A phenylalanine on a beta strand, with small aliphatic side chains and a tyrosine nearby and charged residues off to one side, marked the site on this target, a DUF1830 domain-containing protein from Cyanophyceae. The binder was a nanobody of 120 residues. Every structure and binding outcome described here was computed by a model, and none was measured.

Target sequence: MEISVLPLVANHATTGLCYYQNATSQVQLLRIRQTLEKVIFPGDRILFHAAPEDTLDIYSSTPTGFMQIDRIACSQLQVIES

Starting nanobody: QVKLQQSGGGLVQPGGSLRLSCAASESLFRADASGWYRQAPGNQRELVATILRSGSTSYADSVKGRFTISRDNAKNTVYLQMNNLEPGDTAVYYCNLFLLDDYDEPINYWGQGTQVTVSS

Structure prediction before any mutation:
């Protein structure tokens, strides 16, 4: 199980720290328009910065190739820190 | 519409090496990901290695350190260098191109498959 921290993208006026875990048994390709593109394996975790209105597109690697399985608003992925 | 022609493969002894090639009929610049899958008899096809548009690479745990994916955009070709081959690597290997169409719908193109057999 692995945690990745991607580089902070400068000039994000309203970005926050987000967290996602690939809780499936399949390899996933994660994508946020112009910001993020990353392959993560089952159980892997990723920390990244995104605006609340950004969407995380999730493509799962299936026997027939990558297929979109979810689209999650990044506001739902924000980490709560004190 | 994109055609993928694979070459390479064959029979090799454990510890040996092979290089698989996958030539695309059109430019690879549009692909969001290129990769190699494999399918052993009785199993589902599984992702082995992938290379993203950015050049970032990823590998299944079973092949890390032994396999290397690369891309030559001038030749529109994706390669899989397989070193220190083991009997468990025996499978039909398929190259794949993944891209999003004009409606952001995934499209997957597949090569014809190349048999790799690792046995003494």
């Amino acid at each position: 199980m692995e945690i990745s921290v991607l580089p902070l993208v400068a000039n994000h006026a309203t970005t926050g720290l987000c967290y996602y875990q690939n809780a499936t048994s399949q390899v996933q390709l994660l994508r946020i328009r112009q910001t993020l593109e990353k392959v993560i394996f089952p159980g892997d975790r990723i920390l990244f910065h995104a605006a609340p209105e950004d969407t995380l597109d999730i493509y799962s690697s299936t026997p027939t190739g990558f297929m979109q399985i979810d689209r999650i608003a990044c506001s739902q992925l924000q980490v709560i820190e004190s | 519409q994109v055609k993928l022609q694979q070459s390479g493969g064959g029979l090799v002894q454990p510890g040996g090496s092979l290089r698989l090639s996958c030539a695309a009929s059109e430019s690879l610049f549009r692909a969001d990901a290129s990769g190699w899958y494999r399918q052993a008899p009785g199993n589902q096809r599984e992702l082995v290695a992938t290379i993203l548009r950015s050049g970032s690479t990823s590998y299944a745990d079973s092949v890390k350190g032994r396999f290397t994916i690369s891309r030559d955009n001038a030749k529109n070709t994706v390669y899989l260098q397989m070193n220190n081959l083991e009997p468990g690597d025996t499978a039909v290997y398929y190259c794949n191109l993944f891209l999003l169409d004009d409606y952001d719908e995934p499209i997957n193109y597949w090569g014809q498959g190349t048999q790799v057999t690792v046995s003494s």

Positions are numbered sequentially along each chain, without an antibody numbering scheme. At the start, the binder's Phe98 and Leu100 in CDR3 lay against the target's Leu29, Arg31, Tyr59 and Phe66. CDR2 covered target Glu37, Val39 and Phe41, while framework residues met the stretch from Ser61 to Gly65. Each round made one or more swaps in the running best and was compared with it.

## Round 1: position 99

L99F, in CDR3, was expected to leave affinity about the same. Neither leucine nor phenylalanine kept a steady contact with the target, so the added ring apparently had nothing to work on. The binder's Leu47 picked up a contact with target Ser61, but the starting design remained the running best.

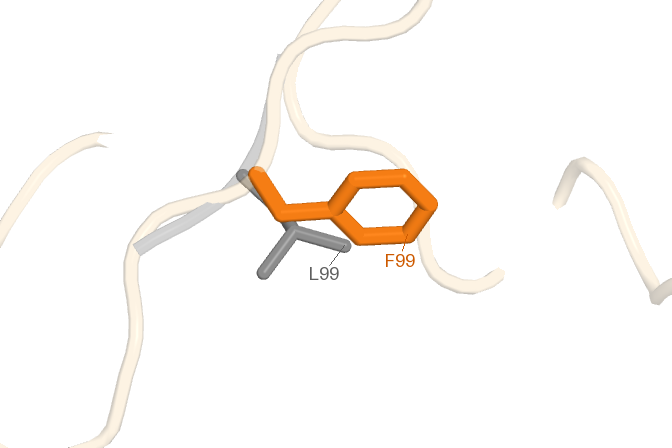
L99F with no target residue near enough to draw; close-ups show old side chains in gray, new ones in orange and target residues in blue. Here and below, any dashes link polar atoms that lie close in one sampled model; the text goes by what most predictions agree on, which may be fewer bonds.

## Round 2: position 98

F98V also made little difference to predicted affinity and was not kept. The CDR3 phenylalanine had rested against the target's Leu29, Tyr59 and Phe66, whereas valine only grazed Phe66. Meanwhile, the binder's Asp104 gained a salt bridge to target Arg31 and a backbone hydrogen bond to Tyr59, though it also approached the like-charged Asp57. Those gains may have offset the lost packing.

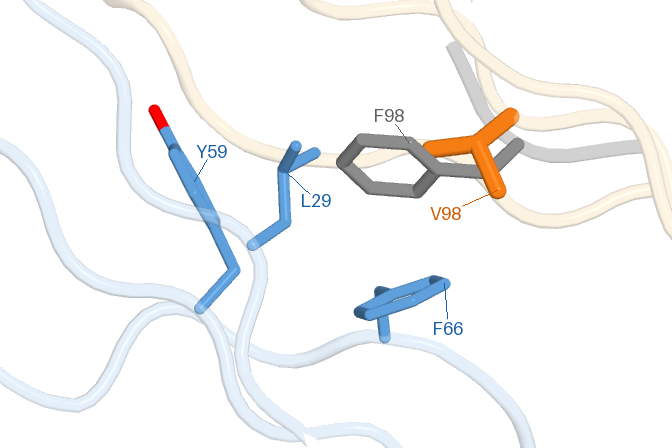
F98V beside target Leu29, Tyr59 and Phe66.

## Round 3: positions 58, 59 and 108

S58D/Y59W/N108R was expected to reduce affinity sharply, and the model could not place the variant with confidence. In CDR2, Ser58 had touched the target's Val39 and Phe41, an unwelcoming surface for a charge, while the binder's Tyr59 had only brushed Phe41. Asn108 in CDR3 had hydrogen-bonded to the backbone of target Phe66. Any of the three swaps could have been responsible.

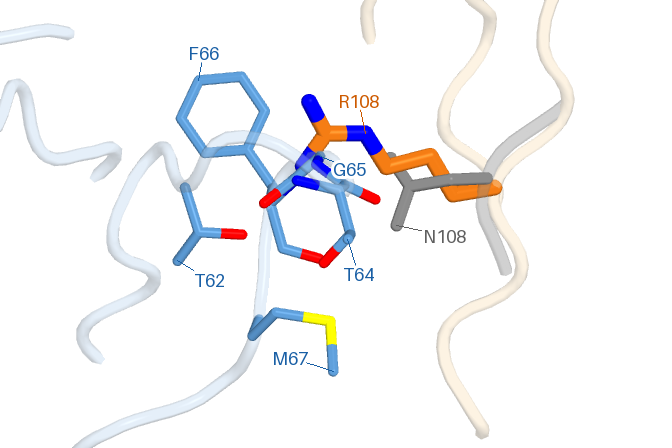
N108R, laid onto the earlier design's pose, near target Thr64, Gly65, Phe66 and Met67.

## Round 4: positions 98, 104 and 108

For F98I/D104N/N108R, all in CDR3, the prediction was much weaker binding, again without a reliable pose. The swaps removed the ring at 98, neutralized an aspartate that had barely reached target Gln68, and replaced the asparagine bonded to the target's backbone. N108R was shared with the previous round, which made it a suspect, but it was never tested alone.

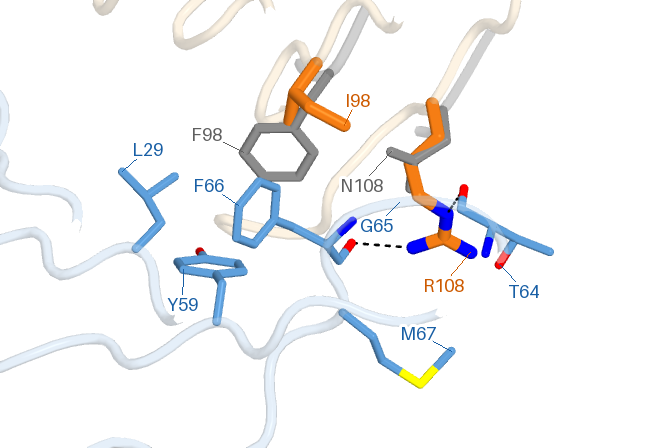
N108R and F98I near target Leu29, Tyr59, Gly65 and Phe66.

## Round 5: position 33

A33L, in CDR1, was expected to enhance affinity. Alanine had made no lasting contact, but leucine reached the target's Phe66. The binder's framework Leu47 now met that ring too, although Leu52 lost touch with target Leu29. Extending a small hydrophobic side chain can fill a gap and shield an aromatic ring from water, which probably happened here. This variant became the running best.

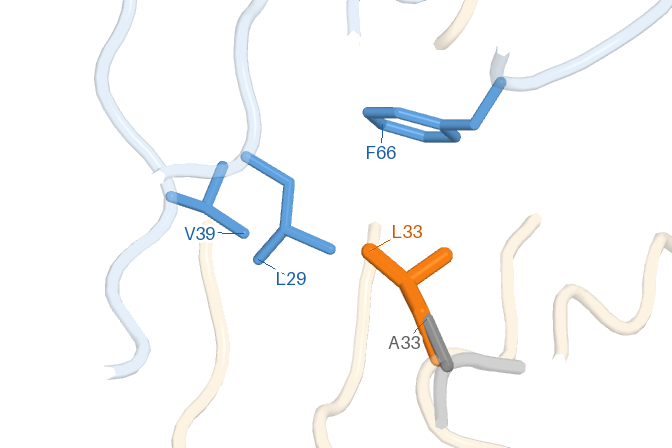
A33L beside target Leu29, Val39 and Phe66.

## Round 6: position 33

A large drop in predicted affinity followed L33F. Phenylalanine touched the target's Val39 as well as Phe66, but the binder's Leu47 lost its contact with Phe66. The rigid ring may have been too bulky for a space that leucine fitted, so reaching another target residue was no guarantee of better packing. Leu33 stayed.

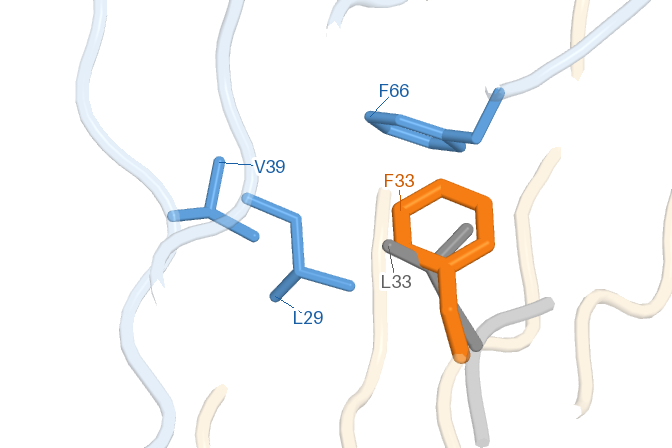
L33F beside target Leu29, Val39 and Phe66.

## Round 7: positions 52, 53 and 58

The CDR2 combination L52E/R53Y/S58K was expected to reduce affinity greatly. Leu52 had lain against the target's Glu37 and Val39, and glutamate kept only Val39. Lysine at 58 retained target Phe41 but lost Val39, and position 53 had no stable contact either way. The binder's Tyr37 also lost its hydrogen bond to target Ser61, while Asp104 replaced Asp32 as the partner of target Arg31. Putting charges on a largely hydrophobic patch was a plausible cause, though no swap was isolated.

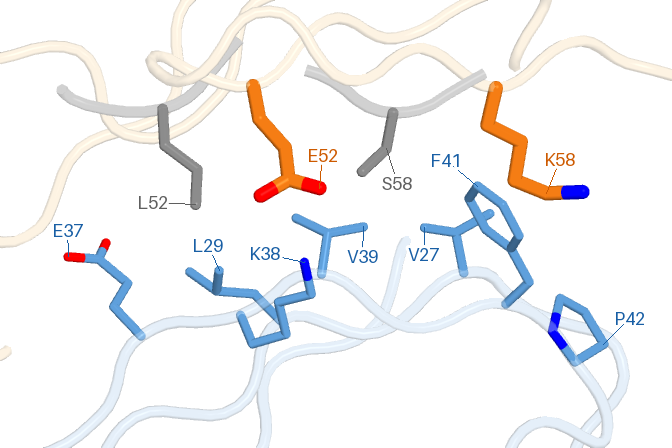
L52E and S58K near target Glu37, Val39 and Phe41.

## Round 8: position 98

With F98L, the model anticipated enhanced affinity. Leucine kept the contact with target Phe66 and gave up those with Leu29 and Tyr59. Further along CDR3, Asp102 gained a backbone hydrogen bond to target Arg33, and Asp104 took over the Arg31 salt bridge from the binder's Asp32, again coming close to target Asp57.

A smaller side chain may have let the loop settle while still covering Phe66. Valine had hardly reached that ring, although it was tried before Leu33 was present. The running best now carried A33L/F98L.

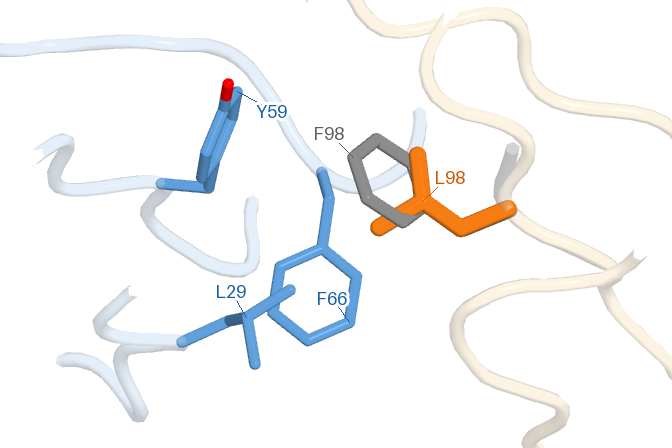
F98L beside target Leu29, Tyr59 and Phe66.

## Round 9: position 102

D102E was predicted to have essentially no effect on affinity. The CDR3 aspartate had made a backbone hydrogen bond with target Arg33, which the longer glutamate only skimmed. With the charge preserved, that bond seemed to matter little by itself. The running best was unchanged.

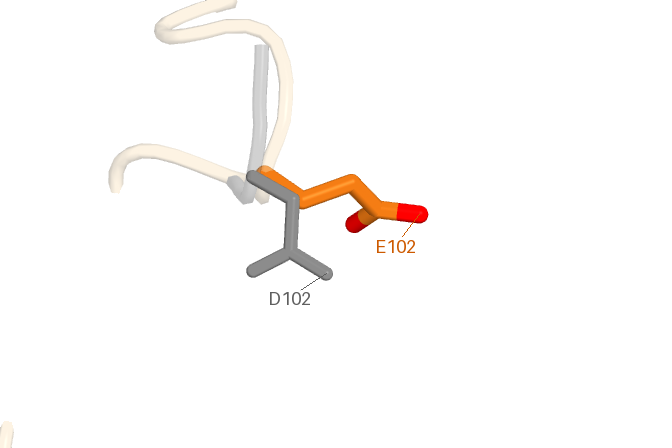
D102E, with no target residue close enough to draw.

## Round 10: positions 33, 59 and 104

L33I/Y59D/D104Y was expected to reduce affinity steeply, and no trustworthy pose emerged. By then, the binder's Asp104 had salt bridges to the target's Arg31, Arg33 and Arg71, which tyrosine could not form. Isoleucine changed the branching of the side chain against target Phe66, and Y59D put a charge near target Phe41. Their effects could not be separated.

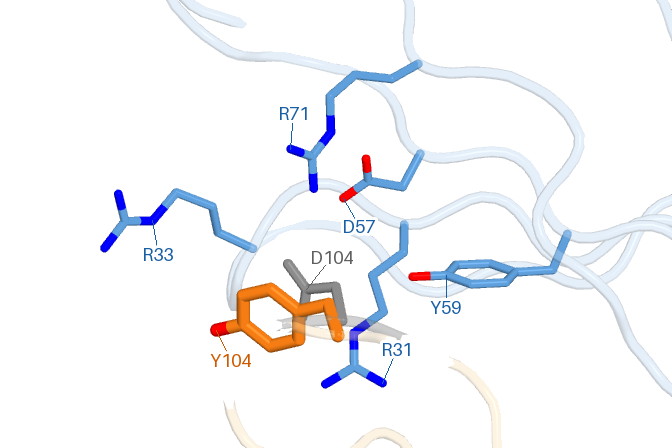
D104Y among target Arg31, Arg33, Asp57, Tyr59 and Arg71.

## Round 11: positions 32, 33 and 59

Predicted affinity fell far below the running best with D32N/L33Y/Y59F. Asparagine removed a like-charge pairing between CDR1 and target Glu37, and binder position 59 still only brushed target Phe41. Tyrosine at 33 touched target Phe66, but the binder's Leu47 no longer did. That echoed L33F and suggested crowding by the ring, although the other swaps may have contributed.

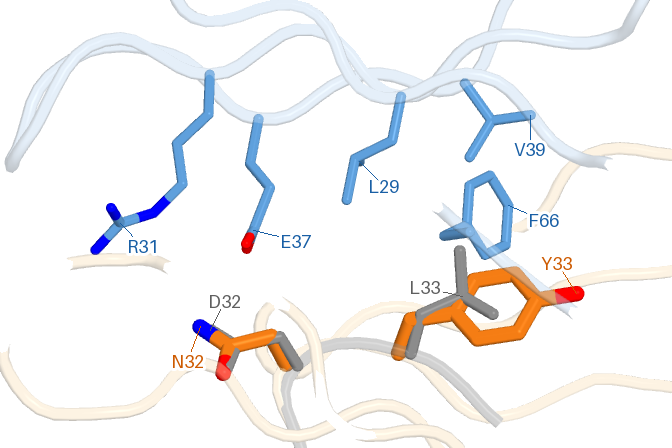
L33Y and D32N near target Arg31, Glu37, Val39 and Phe66.

## Round 12: position 56

S56T, in CDR2, left expected affinity about where it was. Neither side chain engaged the target consistently, so the extra methyl group had no evident role. A new hydrogen bond from framework Trp110 to the backbone of target Thr64 brought no clear benefit, and the swap was dropped.

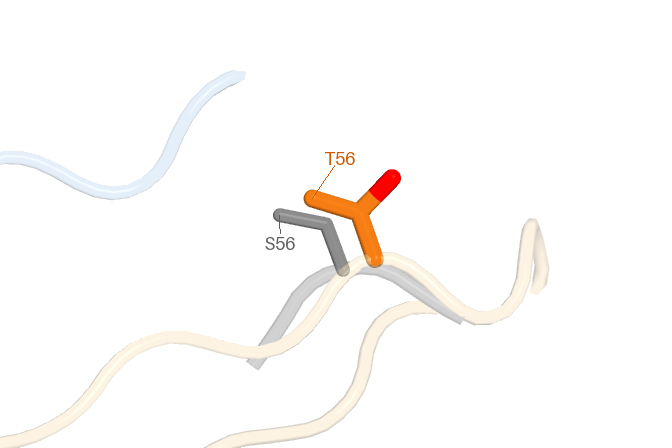
S56T, with no target residue within drawing range.

## Round 13: position 103

No appreciable change in affinity was expected from Y103D. The CDR3 tyrosine had grazed target Arg33, and aspartate grazed Arg71 instead. An acid near arginines can look attractive, but this one formed no salt bridge, and Tyr103 was retained.

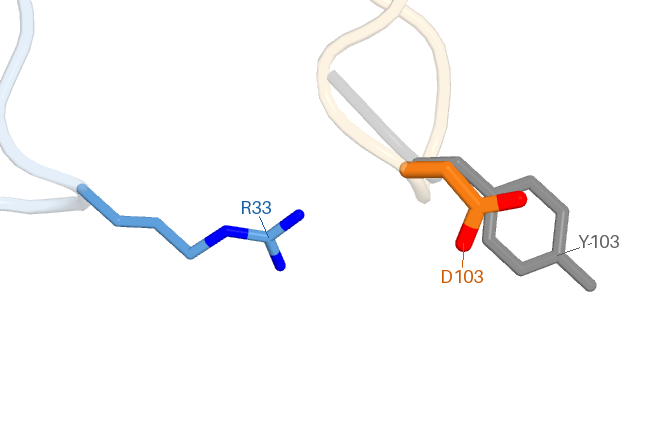
Y103D beside target Arg33.

## Round 14: position 106

P106E was expected to reduce affinity. Proline in CDR3 had nestled against the target's Tyr59 and Met67. Glutamate kept Met67 and added a hydrogen bond to the backbone of Gln68, but lost Tyr59. The new bond probably could not repay the loss of proline's compact packing and its restraint on the loop.

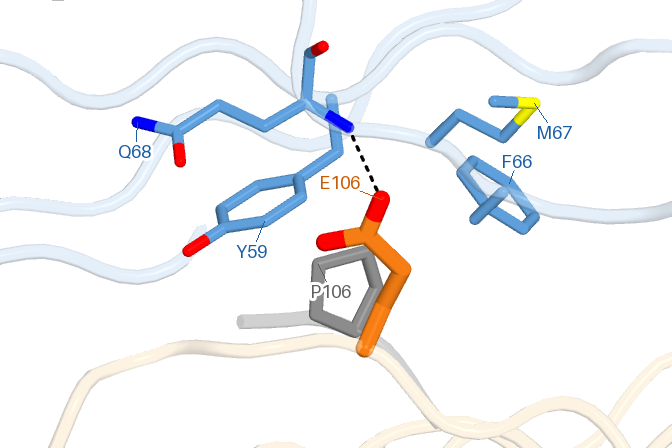
P106E near target Tyr59, Phe66, Met67 and Gln68.

## Round 15: position 52

L52F, in CDR2, brought a large predicted loss of affinity. Phenylalanine added the target's Leu29 and Lys38 to leucine's contacts with Glu37 and Val39, and the binder's Ser54 and Trp110 gained hydrogen bonds. On their face, these contacts did not explain the result. One clue was that binder Leu47 again parted from target Phe66, suggesting that the ring had disturbed the central packing. Leu52 stayed.

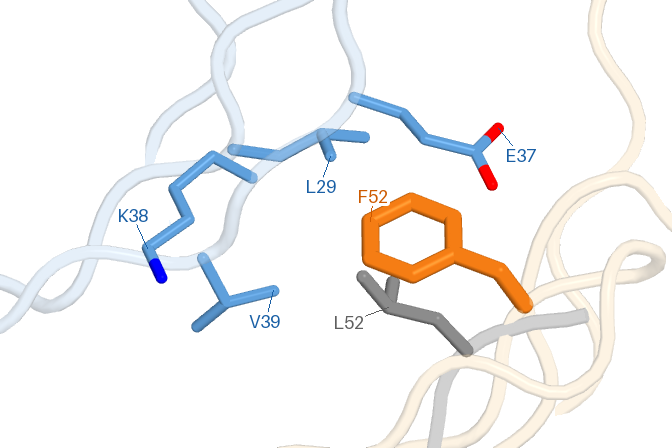
L52F beside target Leu29, Glu37, Lys38 and Val39.

## Round 16: position 106

P106R was expected to reduce affinity by a wide margin. Arginine kept the contact with target Tyr59 but lost Met67 and brought a positive charge close to Arg31. Despite some new contacts elsewhere, the binder's Ser58, Leu100 and Asp102 each lost an interaction. Both replacements at 106 had removed proline's rigidity, and repulsion may explain why this one cost more.

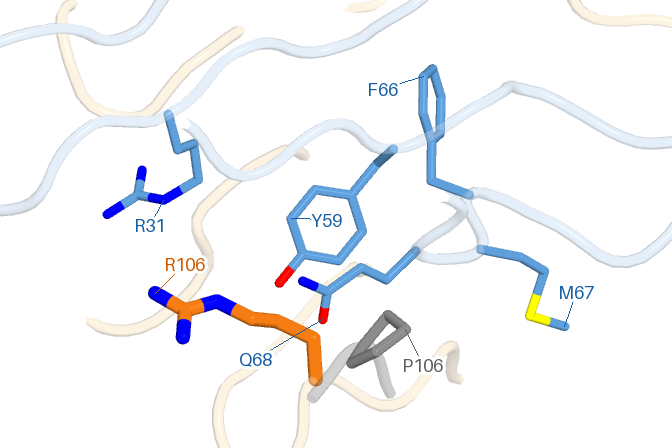
P106R near target Arg31, Tyr59 and Met67.

## Round 17: position 50

The model predicted reduced affinity for T50W. In the running best, this CDR2 threonine hardly touched target Val39, whereas tryptophan spread across Val27, Val39 and Phe41. However, the binder's Tyr37 lost its hydrogen bond to target Ser61, and Ser58 lost Val39. The large ring seemed to gain its contacts at its neighbors' expense, and it was not kept.

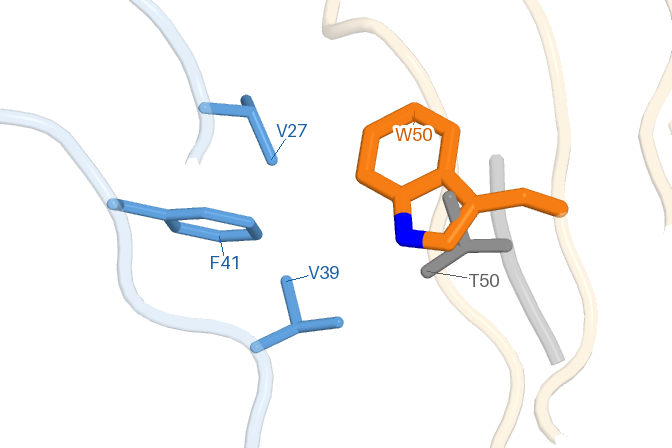
T50W beside target Val27, Val39 and Phe41.

## Round 18: positions 33, 59 and 100

L33Y/Y59L/L100F was expected to reduce affinity severely, with no dependable pose to inspect. Rings replaced both the leucine against target Phe66 and the CDR3 leucine against target Arg31 and Tyr59, while Y59L altered a marginal contact with Phe41. Crowding at 33 would fit the earlier rounds, but this combination could not establish it.

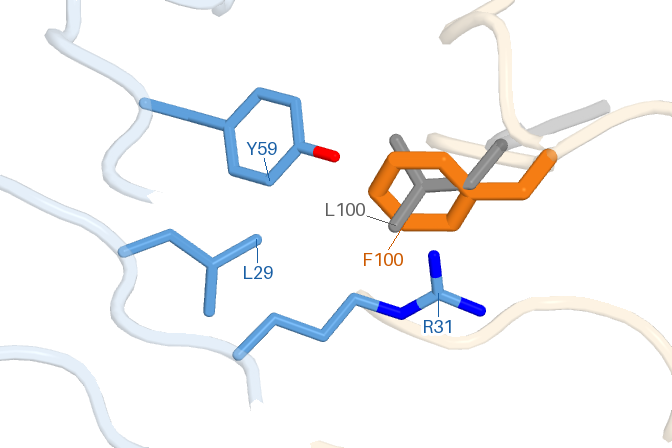
L100F near target Leu29, Arg31 and Tyr59.

## Round 19: positions 102, 104 and 107

D102E/D104M/I107T, all in CDR3, was expected to enhance affinity. Methionine gave up aspartate's salt bridges and instead lay against the target's Arg31, Arg33 and Asp57, keeping the backbone hydrogen bond to Tyr59. Glu102 had a backbone hydrogen bond to target Arg33, and position 107 remained without steady contact. Elsewhere, the binder's Asp32 traded its proximity to target Glu37 for a salt bridge with Arg31, Ser54 hydrogen-bonded to Glu37, and Pro106 lost Met67.

Methionine may have helped by removing repulsion from Asp57 while packing along the arginines' hydrocarbon stems. D102E alone had been neutral, but neither of the other swaps was isolated, so the credit belonged to the set, which was carried forward.

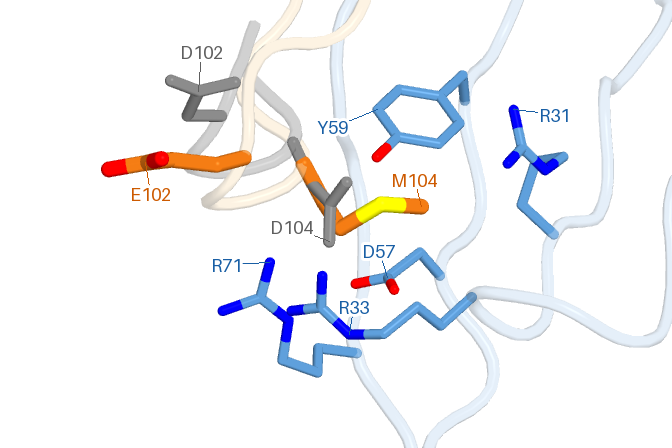
D104M and D102E near target Arg31, Arg33, Asp57, Tyr59 and Arg71.

## The overall best design

The overall best carried A33L/F98L/D102E/D104M/I107T. It had a confidently modelled interface and was expected to bind far more strongly than the starting nanobody.

Final nanobody: QVKLQQSGGGLVQPGGSLRLSCAASESLFRADLSGWYRQAPGNQRELVATILRSGSTSYADSVKGRFTISRDNAKNTVYLQMNNLEPGDTAVYYCNLLLLDEYMEPTNYWGQGTQVTVSS

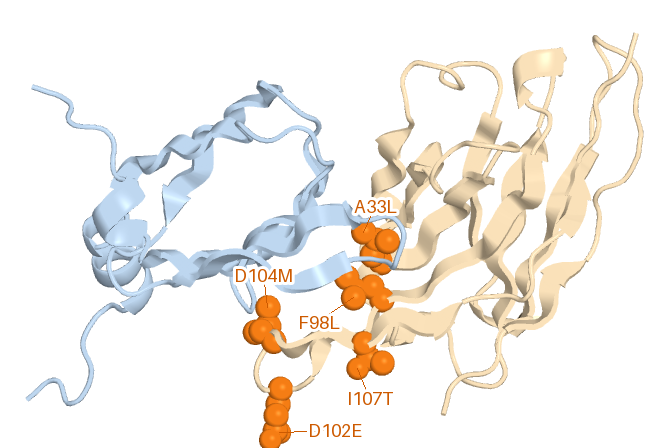
The whole final complex, with the target in pale blue, the binder in pale orange and the side chains that differ from the start as orange spheres.

## What this target wants

The predictions favored surrounding the target's Phe66 with leucines at binder positions 33, 47 and 98, while Asn108 hydrogen-bonded to its backbone. Leu52 and the small Ser58 suited the patch around target Val39, and Leu100 and Pro106 covered target Tyr59. The framework also carried part of the interface: Tyr37 bonded to target Ser61, Gln44 and Arg45 met Pro63, and Trp110 lay against Thr64 and Gly65.

At the target's charged edge, the favored arrangement paired binder Asp32 with Arg31, Ser54 with Glu37, and a flexible, neutral Met104 with the mixed charges of Arg31, Arg33 and Asp57. Single swaps at binder positions 56, 99, 102 and 103 offered little.

The predictions argued against bulky rings at binder positions 33, 50 and 52, against charged replacements for Pro106 and, less certainly, against charges at 52, 58 or 108. Above all, they favored side chains that fitted without displacing their neighbors, especially those around the target's Phe66.